Minibinder variants against Ehrlichia chaffeensis uL18

The target is large ribosomal subunit protein uL18 from Ehrlichia chaffeensis.

Target sequence: MVYNCGTRLERRKKRVRLKLKRNSSLLRLSIFKSNRHFYVQLIDDKCGRTFASASTLEREVVALTNRRVNSDSVKIVAKLMSDRLNKLDNCKKFIFDRGLYKYTGIVSEFANELRSYGFEF

Starting binder: PTPRELAREMYRLMRAEPERPQEYFFAFMRRYQLMFTDDQMDHLMDLFYELRYAYEAGDMDEYYAILDDIKNAMIRYLRLAAAQ

Computed backbone of the complex, before any changes:
């Protein structure tokens, strides 16, 4: 499915995304987590599109982890994300957006695992 | 625009593009996550993934019902944050 940025709907979507984005031209690796969720996505802030994502709530990951969010589950998510990122052309360097989370625990373990697959951020 | 107005706009966009709801949901959450408690975040994230499951199953009636639940929960939580 391809969207044309010239349509009225696409212009409205673009305005909403611009109000919410930070001023960055690089793709952004964004993390969201809660007590029972870990979700990562690669976002282009210019158009708001997600080029890749992975989470502990995907059925394949749930089957391996029984919905637990821990060191093992985030490493599974990192491998899954790595596989998806490798399908994209020249997607090796990103801005890391940990949001309001500390760079410790499962956040740092995810990041280190993803970096071990050759990604820079 | 107010947080509740942006939540309603997020809802409209997720309704119009059910194949890519994460782009709007997480754009909103990145901006306003501090207005939600951890329990409220867990609730919204659970609903979001049930939304994705409904889409994957092709159950669009369930998709739209869950999307309404997300909007209503967000608006309620945002009102609680404003009123305390």
């Amino acid at each position: 499915m391809v969207y044309n940025c010239g349509t009225r709907l696409e212009r409205r979507k673009k305005r909403v995304r611009l109000k919410l984005k930070r001023n960055s031209s690089l793709l952004r690796l964004s993390i969201f987590k809660s007590n029972r969720h870990f979700y990562v996505q690669l976002i282009d802030d210019k158009c708001g599109r997600t080029f890749a994502s992975a989470s502990t709530l995907e059925r394949e990951v749930v089957a391996l982890t029984n919905r637990r969010v821990n060191s093992d589950s985030v490493k599974i998510v990192a491998k899954l994300m790595s596989d998806r990122l490798n399908k994209l052309d020249n997607c090796k360097k990103f801005i890391f957006d940990r949001g309001l989370y500390k760079y410790t625990g499962i956040v740092s373990e995810f990041a280190n695992e993803l970096r071990s697959y050759g990604f820079e951020f | 625009p107010t947080p509740r107005e942006l939540a309603r706009e997020m809802y409209r966009l997720m309704r119009a593009e059910p194949e890519r709801p994460q782009e709007y949901f997480f754009a909103f959450m990145r901006r306003y996550q501090l207005m939600f408690t951890d329990d409220q975040m867990d609730h919204l994230m659970d609903l979001f993934y049930e939304l994705r499951y409904a889409y994957e199953a092709g159950d669009m009636d369930e998709y739209y019902a869950i999307l309404d639940d997300i909007k209503n929960a967000m608006i309620r939580y945002l009102r609680l944050a404003a009123a305390q």

None of these binders has been made or tested, and all structures and binding effects are computed predictions.

The first trial makes E23D in the binder's second helix, where E23 rests against target R49. The variant is predicted to bind far better and becomes the running best. D23 keeps the R49 contact and hydrogen bonds to the backbone and side chain of target T50. The binder also shifts, bringing its Q22 against T50 and letting its Y53 bond to the backbone of target R59. The shorter side chain probably holds the carboxylate at a better distance from the T50 strand.

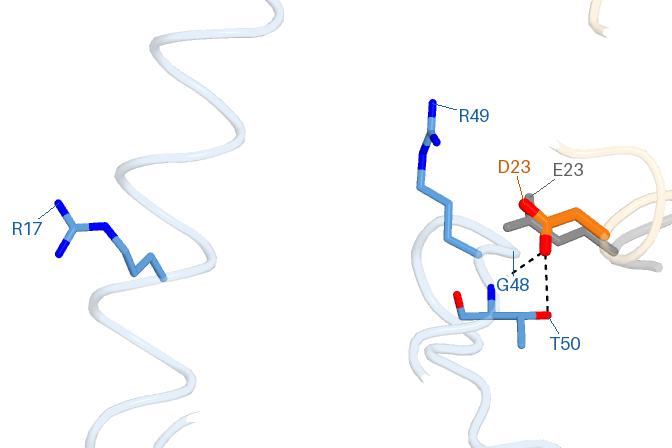
E23D with target R17, G48, R49 and T50, showing the old side chain in gray, the new one in orange and the target's residues in blue. The close-ups each come from a single predicted structure, whose polar contacts are dashed; the description keeps to bonds found in a majority of the models.

Q22E puts a charge on the binder residue that now lies against target T50. Predicted binding is about the same, and Q22 stays. E22 makes the same contact, which suggests that an amide and an acid of similar shape serve equally here.

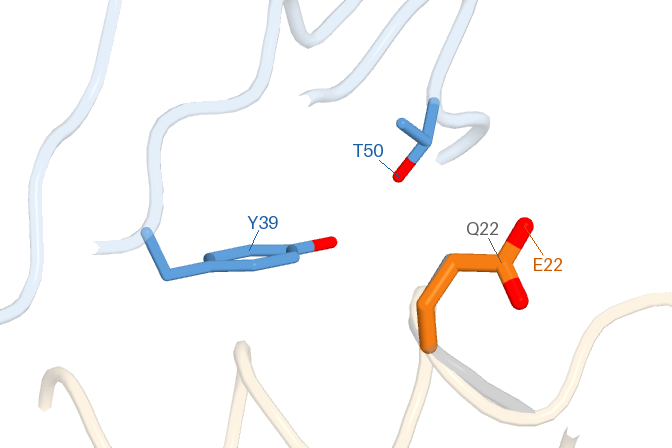
Q22E beside target Y39 and T50, with the old binder laid onto the new pose.

D23T replaces the aspartate that touches target R49 and bonds to T50. The edit is predicted to destabilize the complex. T23 bonds only to the backbone of target G48, while binder R30 loses its bond to target Q41 and binder L34 leaves target L100. Since both glutamate and threonine fare worse than aspartate, the site seems to favor a short side chain that is also acidic.

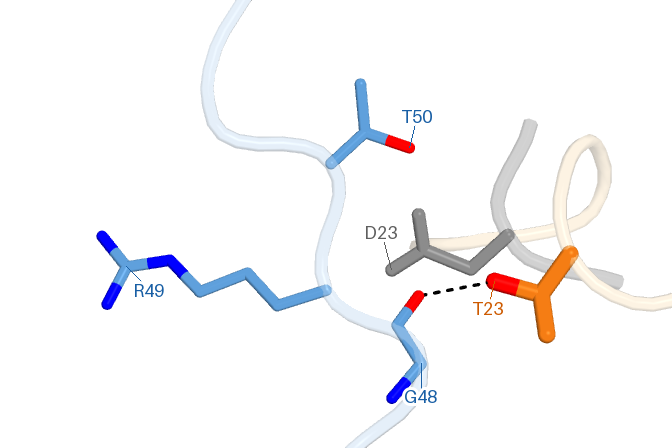
D23T with target G48, R49 and T50.

R20K changes a binder loop residue that lies against target R49 despite their shared positive charge. This variant is predicted to bind worse. K20 has no lasting contact with the target. Arginines can stack their flat guanidinium groups, and that packing, which lysine cannot copy, may outweigh the repulsion.

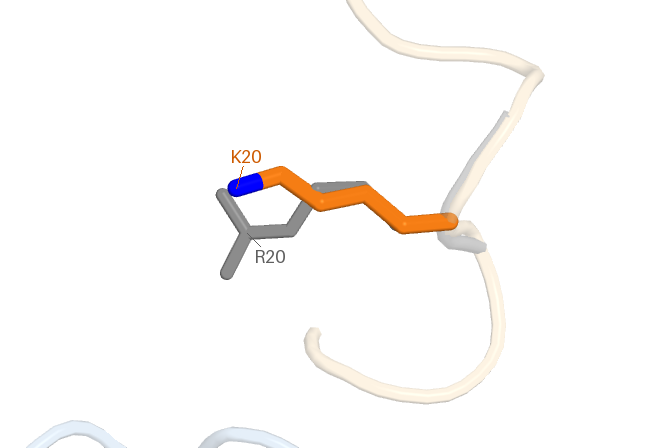
R20K with the old binder laid onto the new pose and no target residue near enough to draw.

In the binder's third helix, Y53R replaces a tyrosine that leans on target R59 and bonds to the backbone of L57 and R59. The predicted stability of the complex is essentially unchanged, so Y53 is retained. R53 keeps the L57 bond and the R59 packing, though it brings like charges together. Either long side chain can apparently cover this patch.

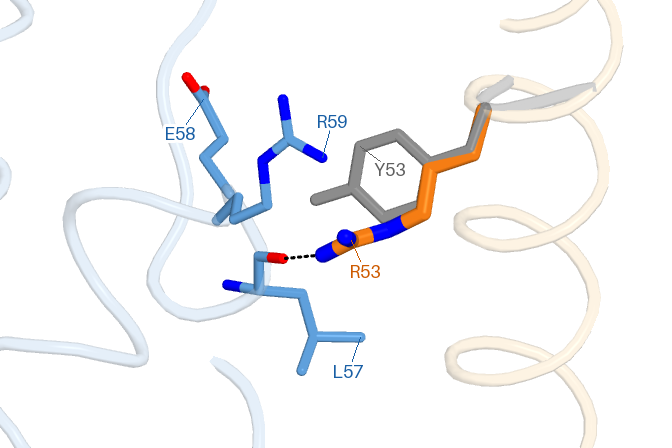
Y53R near target L57, E58 and R59, with the old binder laid onto the new pose.

F28V shrinks a residue of the binder's second helix that has no persistent target contact. The variant is predicted to bind about as well as the running best and is not carried forward. V28 also stays clear of the target, which probably explains the indifference.

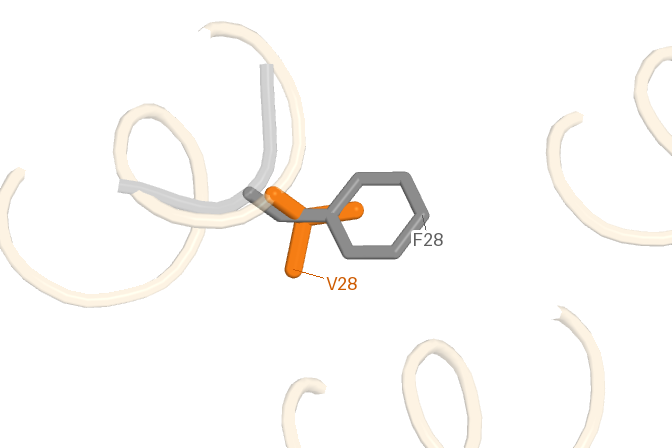
F28V with the old binder laid onto the new pose and no target residue in drawing range.

D38Y replaces a third-helix aspartate that touches target N35 and hydrogen bonds to it. The edit is predicted to destabilize the complex. Y38 still touches N35 but no longer bonds to it, although binder D42 gains a bond to the N35 backbone. A bulky ring is likely a poorer partner than a carboxylate for this polar loop.

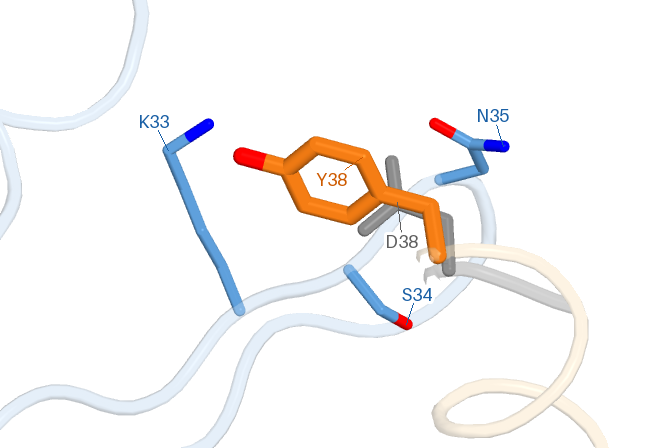
D38Y with target K33, S34 and N35.

M45V shortens a binder side chain that sits among target F32, H37, Y39 and L57. Predicted binding holds level, and M45 stays. V45 reaches only F32 and H37. Binder M41 loses contact with target S34, and binder D42 now bonds to H37 through its own backbone. A smaller nonpolar group appears to be enough here.

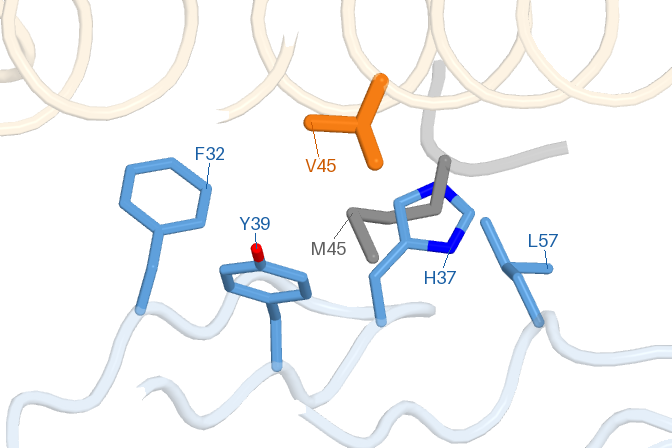
M45V with target F32, H37, Y39 and L57.

F26E puts an acid in place of the second-helix ring that lies across target F32, Y39 and Q41. The variant is predicted to bind far worse. No reliable bound arrangement emerges, so its contacts cannot be read. Removing the ring and pressing a charge against this largely aromatic strand surface would probably both be costly.

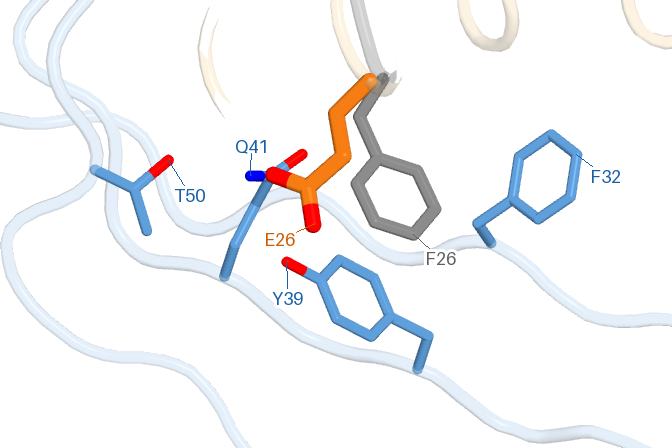
F26E laid onto the earlier design's pose, with target F32, Y39, Q41 and T50.

F26I/Y49G changes that same ring together with binder Y49, which contacts target Y39, S55, L57 and E58 and bonds to S55. The pair is predicted to destabilize the complex greatly, and the binder's placement becomes uncertain. Lost aromatic packing on both helices is a likely cause, but this trial cannot divide the cost between the edits.

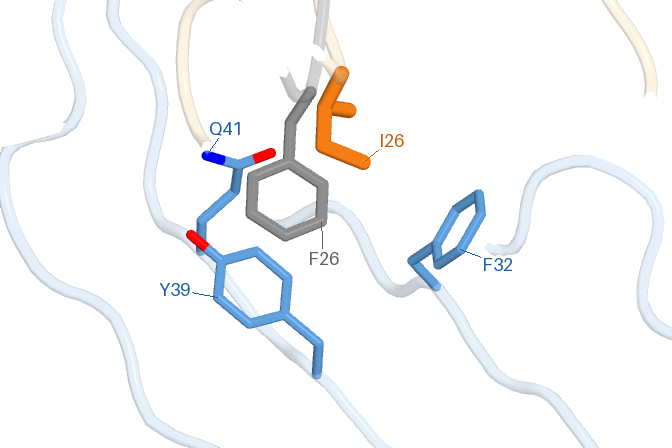
F26I from the paired variant, laid onto the earlier design's pose, with target F32, Y39 and Q41.

M45D returns to the methionine among target F32, H37, Y39 and L57. This variant is predicted to bind much worse and cannot be placed on the target with confidence. Because valine is tolerated, the trouble is probably the burial of a charge, more than the loss of length.

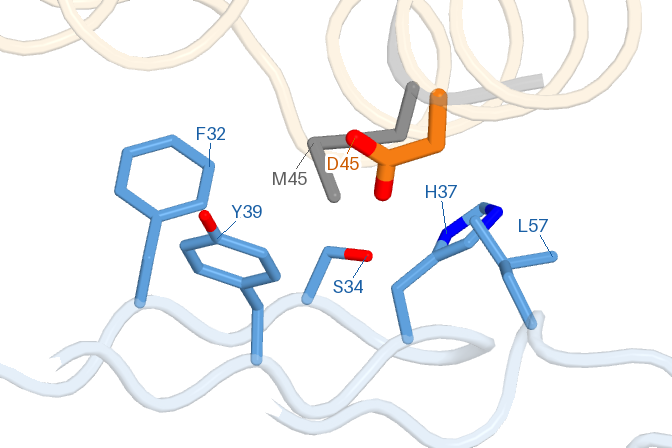
M45D laid onto the earlier design's pose, with target F32, S34, H37, Y39 and L57.

F26Y adds a hydroxyl to the binder ring that covers target F32, Y39 and Q41. The edit is predicted to destabilize the complex. Y26 touches only Y39, while binder Q22 leaves target T50 and binder Y49 leaves target Y39. The site may have no room for the hydroxyl unless the ring moves.

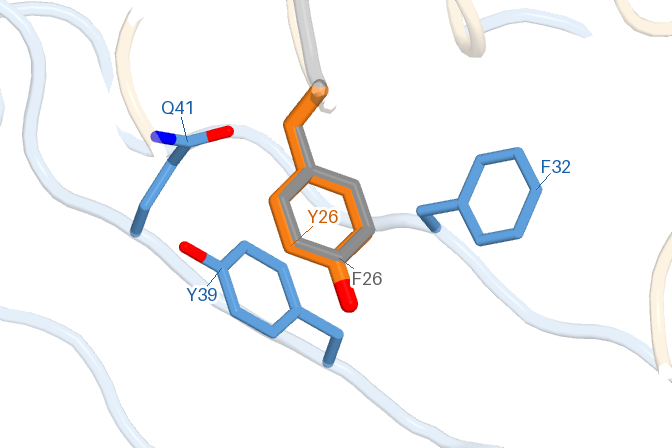
F26Y with target F32, Y39 and Q41, the old binder laid onto the new pose.

F26H/Q33E pairs another ring at position 26 with an acid in place of binder Q33, which touches target F32 and L100 and bonds to Y101. The variant is predicted to bind far worse. H26 bonds to target Q41 but gives up F32 and Y39, and E33 loses only L100. Binder R30 trades its bond to Q41 for bonds to target S30 and the I31 backbone. Neither edit is isolated, though the result fits the inference that position 26 needs phenylalanine's nonpolar ring.

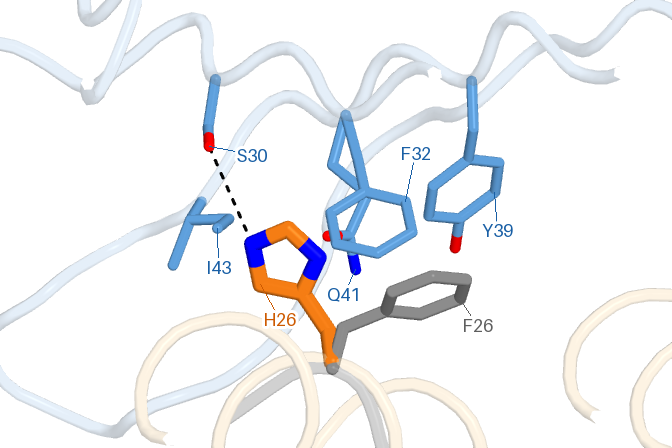
F26H with target S30, F32, Y39, Q41 and I43.

Y49L replaces the binder tyrosine that spans target Y39, S55, L57 and E58. Predicted binding hardly moves, and Y49 remains. L49 contacts only L57, and binder D42 gains a bond to the backbone of target N35. Nonpolar contact with L57 may be the main job here, with the tyrosine's bond to S55 dispensable.

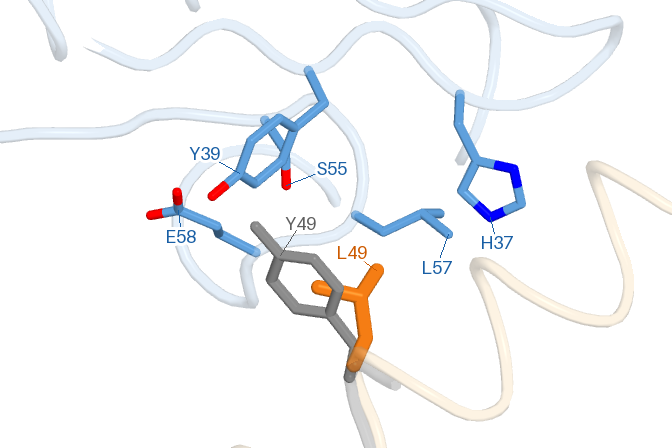
Y49L with target H37, Y39, S55, L57 and E58.

D38E/M41K alters neighboring turns of the third helix, where D38 bonds to target N35 and M41 rests on target F32 and S34. The pair is predicted to stabilize the complex greatly and joins E23D in the running best. E38 bonds to the N35 backbone, and K41 keeps methionine's contacts while adding a bond to the backbone of target K33. Binder R30 gains a bond to target S30, while binder D42 and Y49 lose bonds to target H37 and S55, respectively. Lysine plausibly suits the site by combining a nonpolar stem with a hydrogen-bonding tip, but neither edit can be credited alone.

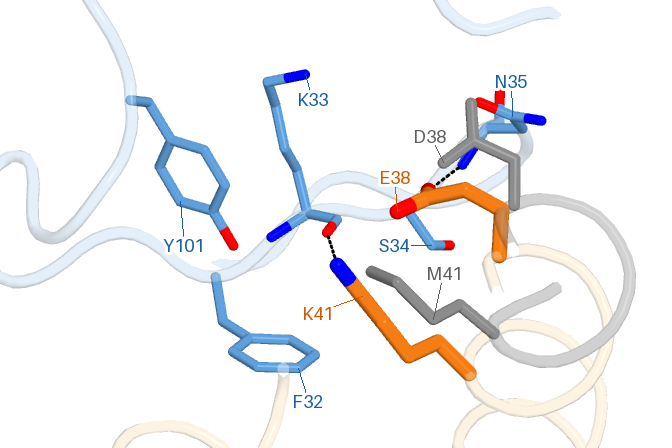
D38E/M41K with target F32, K33, S34, N35 and Y101.

Y49G, now as a single edit, removes the side chain covering target Y39, S55, L57 and E58. The variant is predicted to bind far worse than the new running best. G49 only grazes L57, and the binder shifts. Its R30 and R52 form salt bridges with target D97 and E58, but its Q22 and D23 lose their packing against target T50 and R49. Given that leucine is tolerated, the position probably needs nonpolar bulk, and glycine may also weaken the helix.

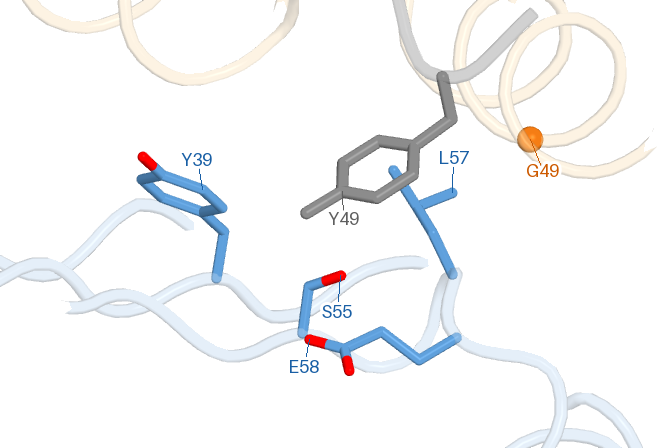
Y49G with target Y39, S55, L57 and E58.

D46E lengthens a third-helix acid that forms a salt bridge with target R36 and bonds to H37. The variant is predicted to bind better and becomes the running best. E46 loses the salt bridge but keeps the H37 bond and now lies against that residue. The extra methylene may add enough packing to outweigh the lost ion pair.

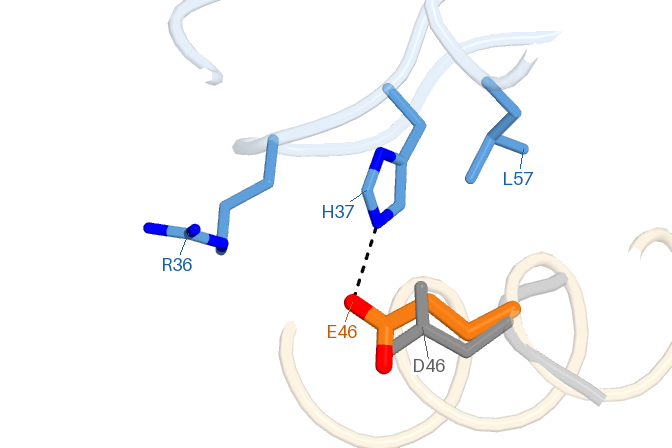
D46E with target R36, H37 and L57.

Q22L puts a nonpolar side chain where binder Q22 meets target T50. The edit is predicted to destabilize the complex and is dropped. L22 touches target Y39 as well as T50, so its own contacts do not explain the result. The cost may lie with binder R30, which loses bonds to target Q41 and the S30 backbone as it pairs with target D97 near the like-charged R28.

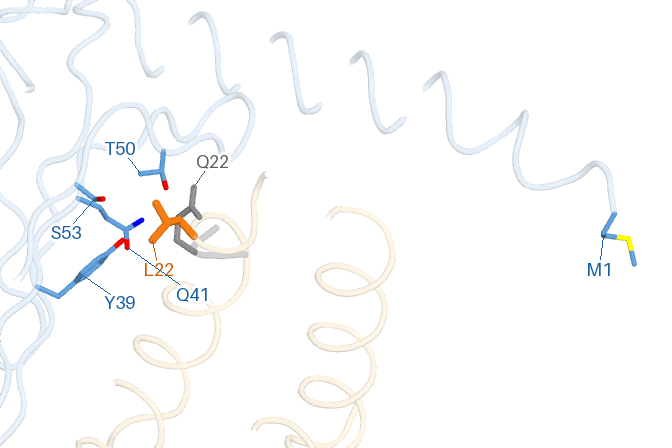
Q22L with target M1, Y39, Q41, T50 and S53.

The best design overall is E23D/D38E/M41K/D46E, which is predicted to bind far better than the start and has a confidently modelled interface.

Final binder: PTPRELAREMYRLMRAEPERPQDYFFAFMRRYQLMFTEDQKDHLMELFYELRYAYEAGDMDEYYAILDDIKNAMIRYLRLAAAQ

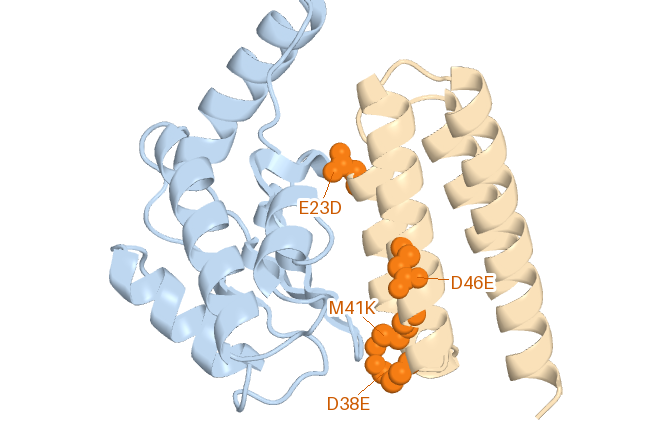
The final complex, with the target pale blue, the binder pale orange and the side chains that differ from the start as orange spheres.

The predictions favor a nonpolar center over target F32, Y39 and L57. On the binder, that means phenylalanine at 26, methionine or valine at 45, and tyrosine or leucine at 49. Around it they favor polar side chains of suitable reach: D23 at target T50, R20 against target R49, E46 on target H37, and E38 together with K41 along the target backbone from K33 to N35. Binder R30, Q33 and D42 add hydrogen bonds but are never varied alone. Position 22 accepts glutamine or glutamate, and 53 tyrosine or arginine. The predictions most strongly disfavor an acid at 26 or 45 and glycine at 49, and they also argue against tyrosine at 26 or 38, threonine at 23, lysine at 20 and leucine at 22.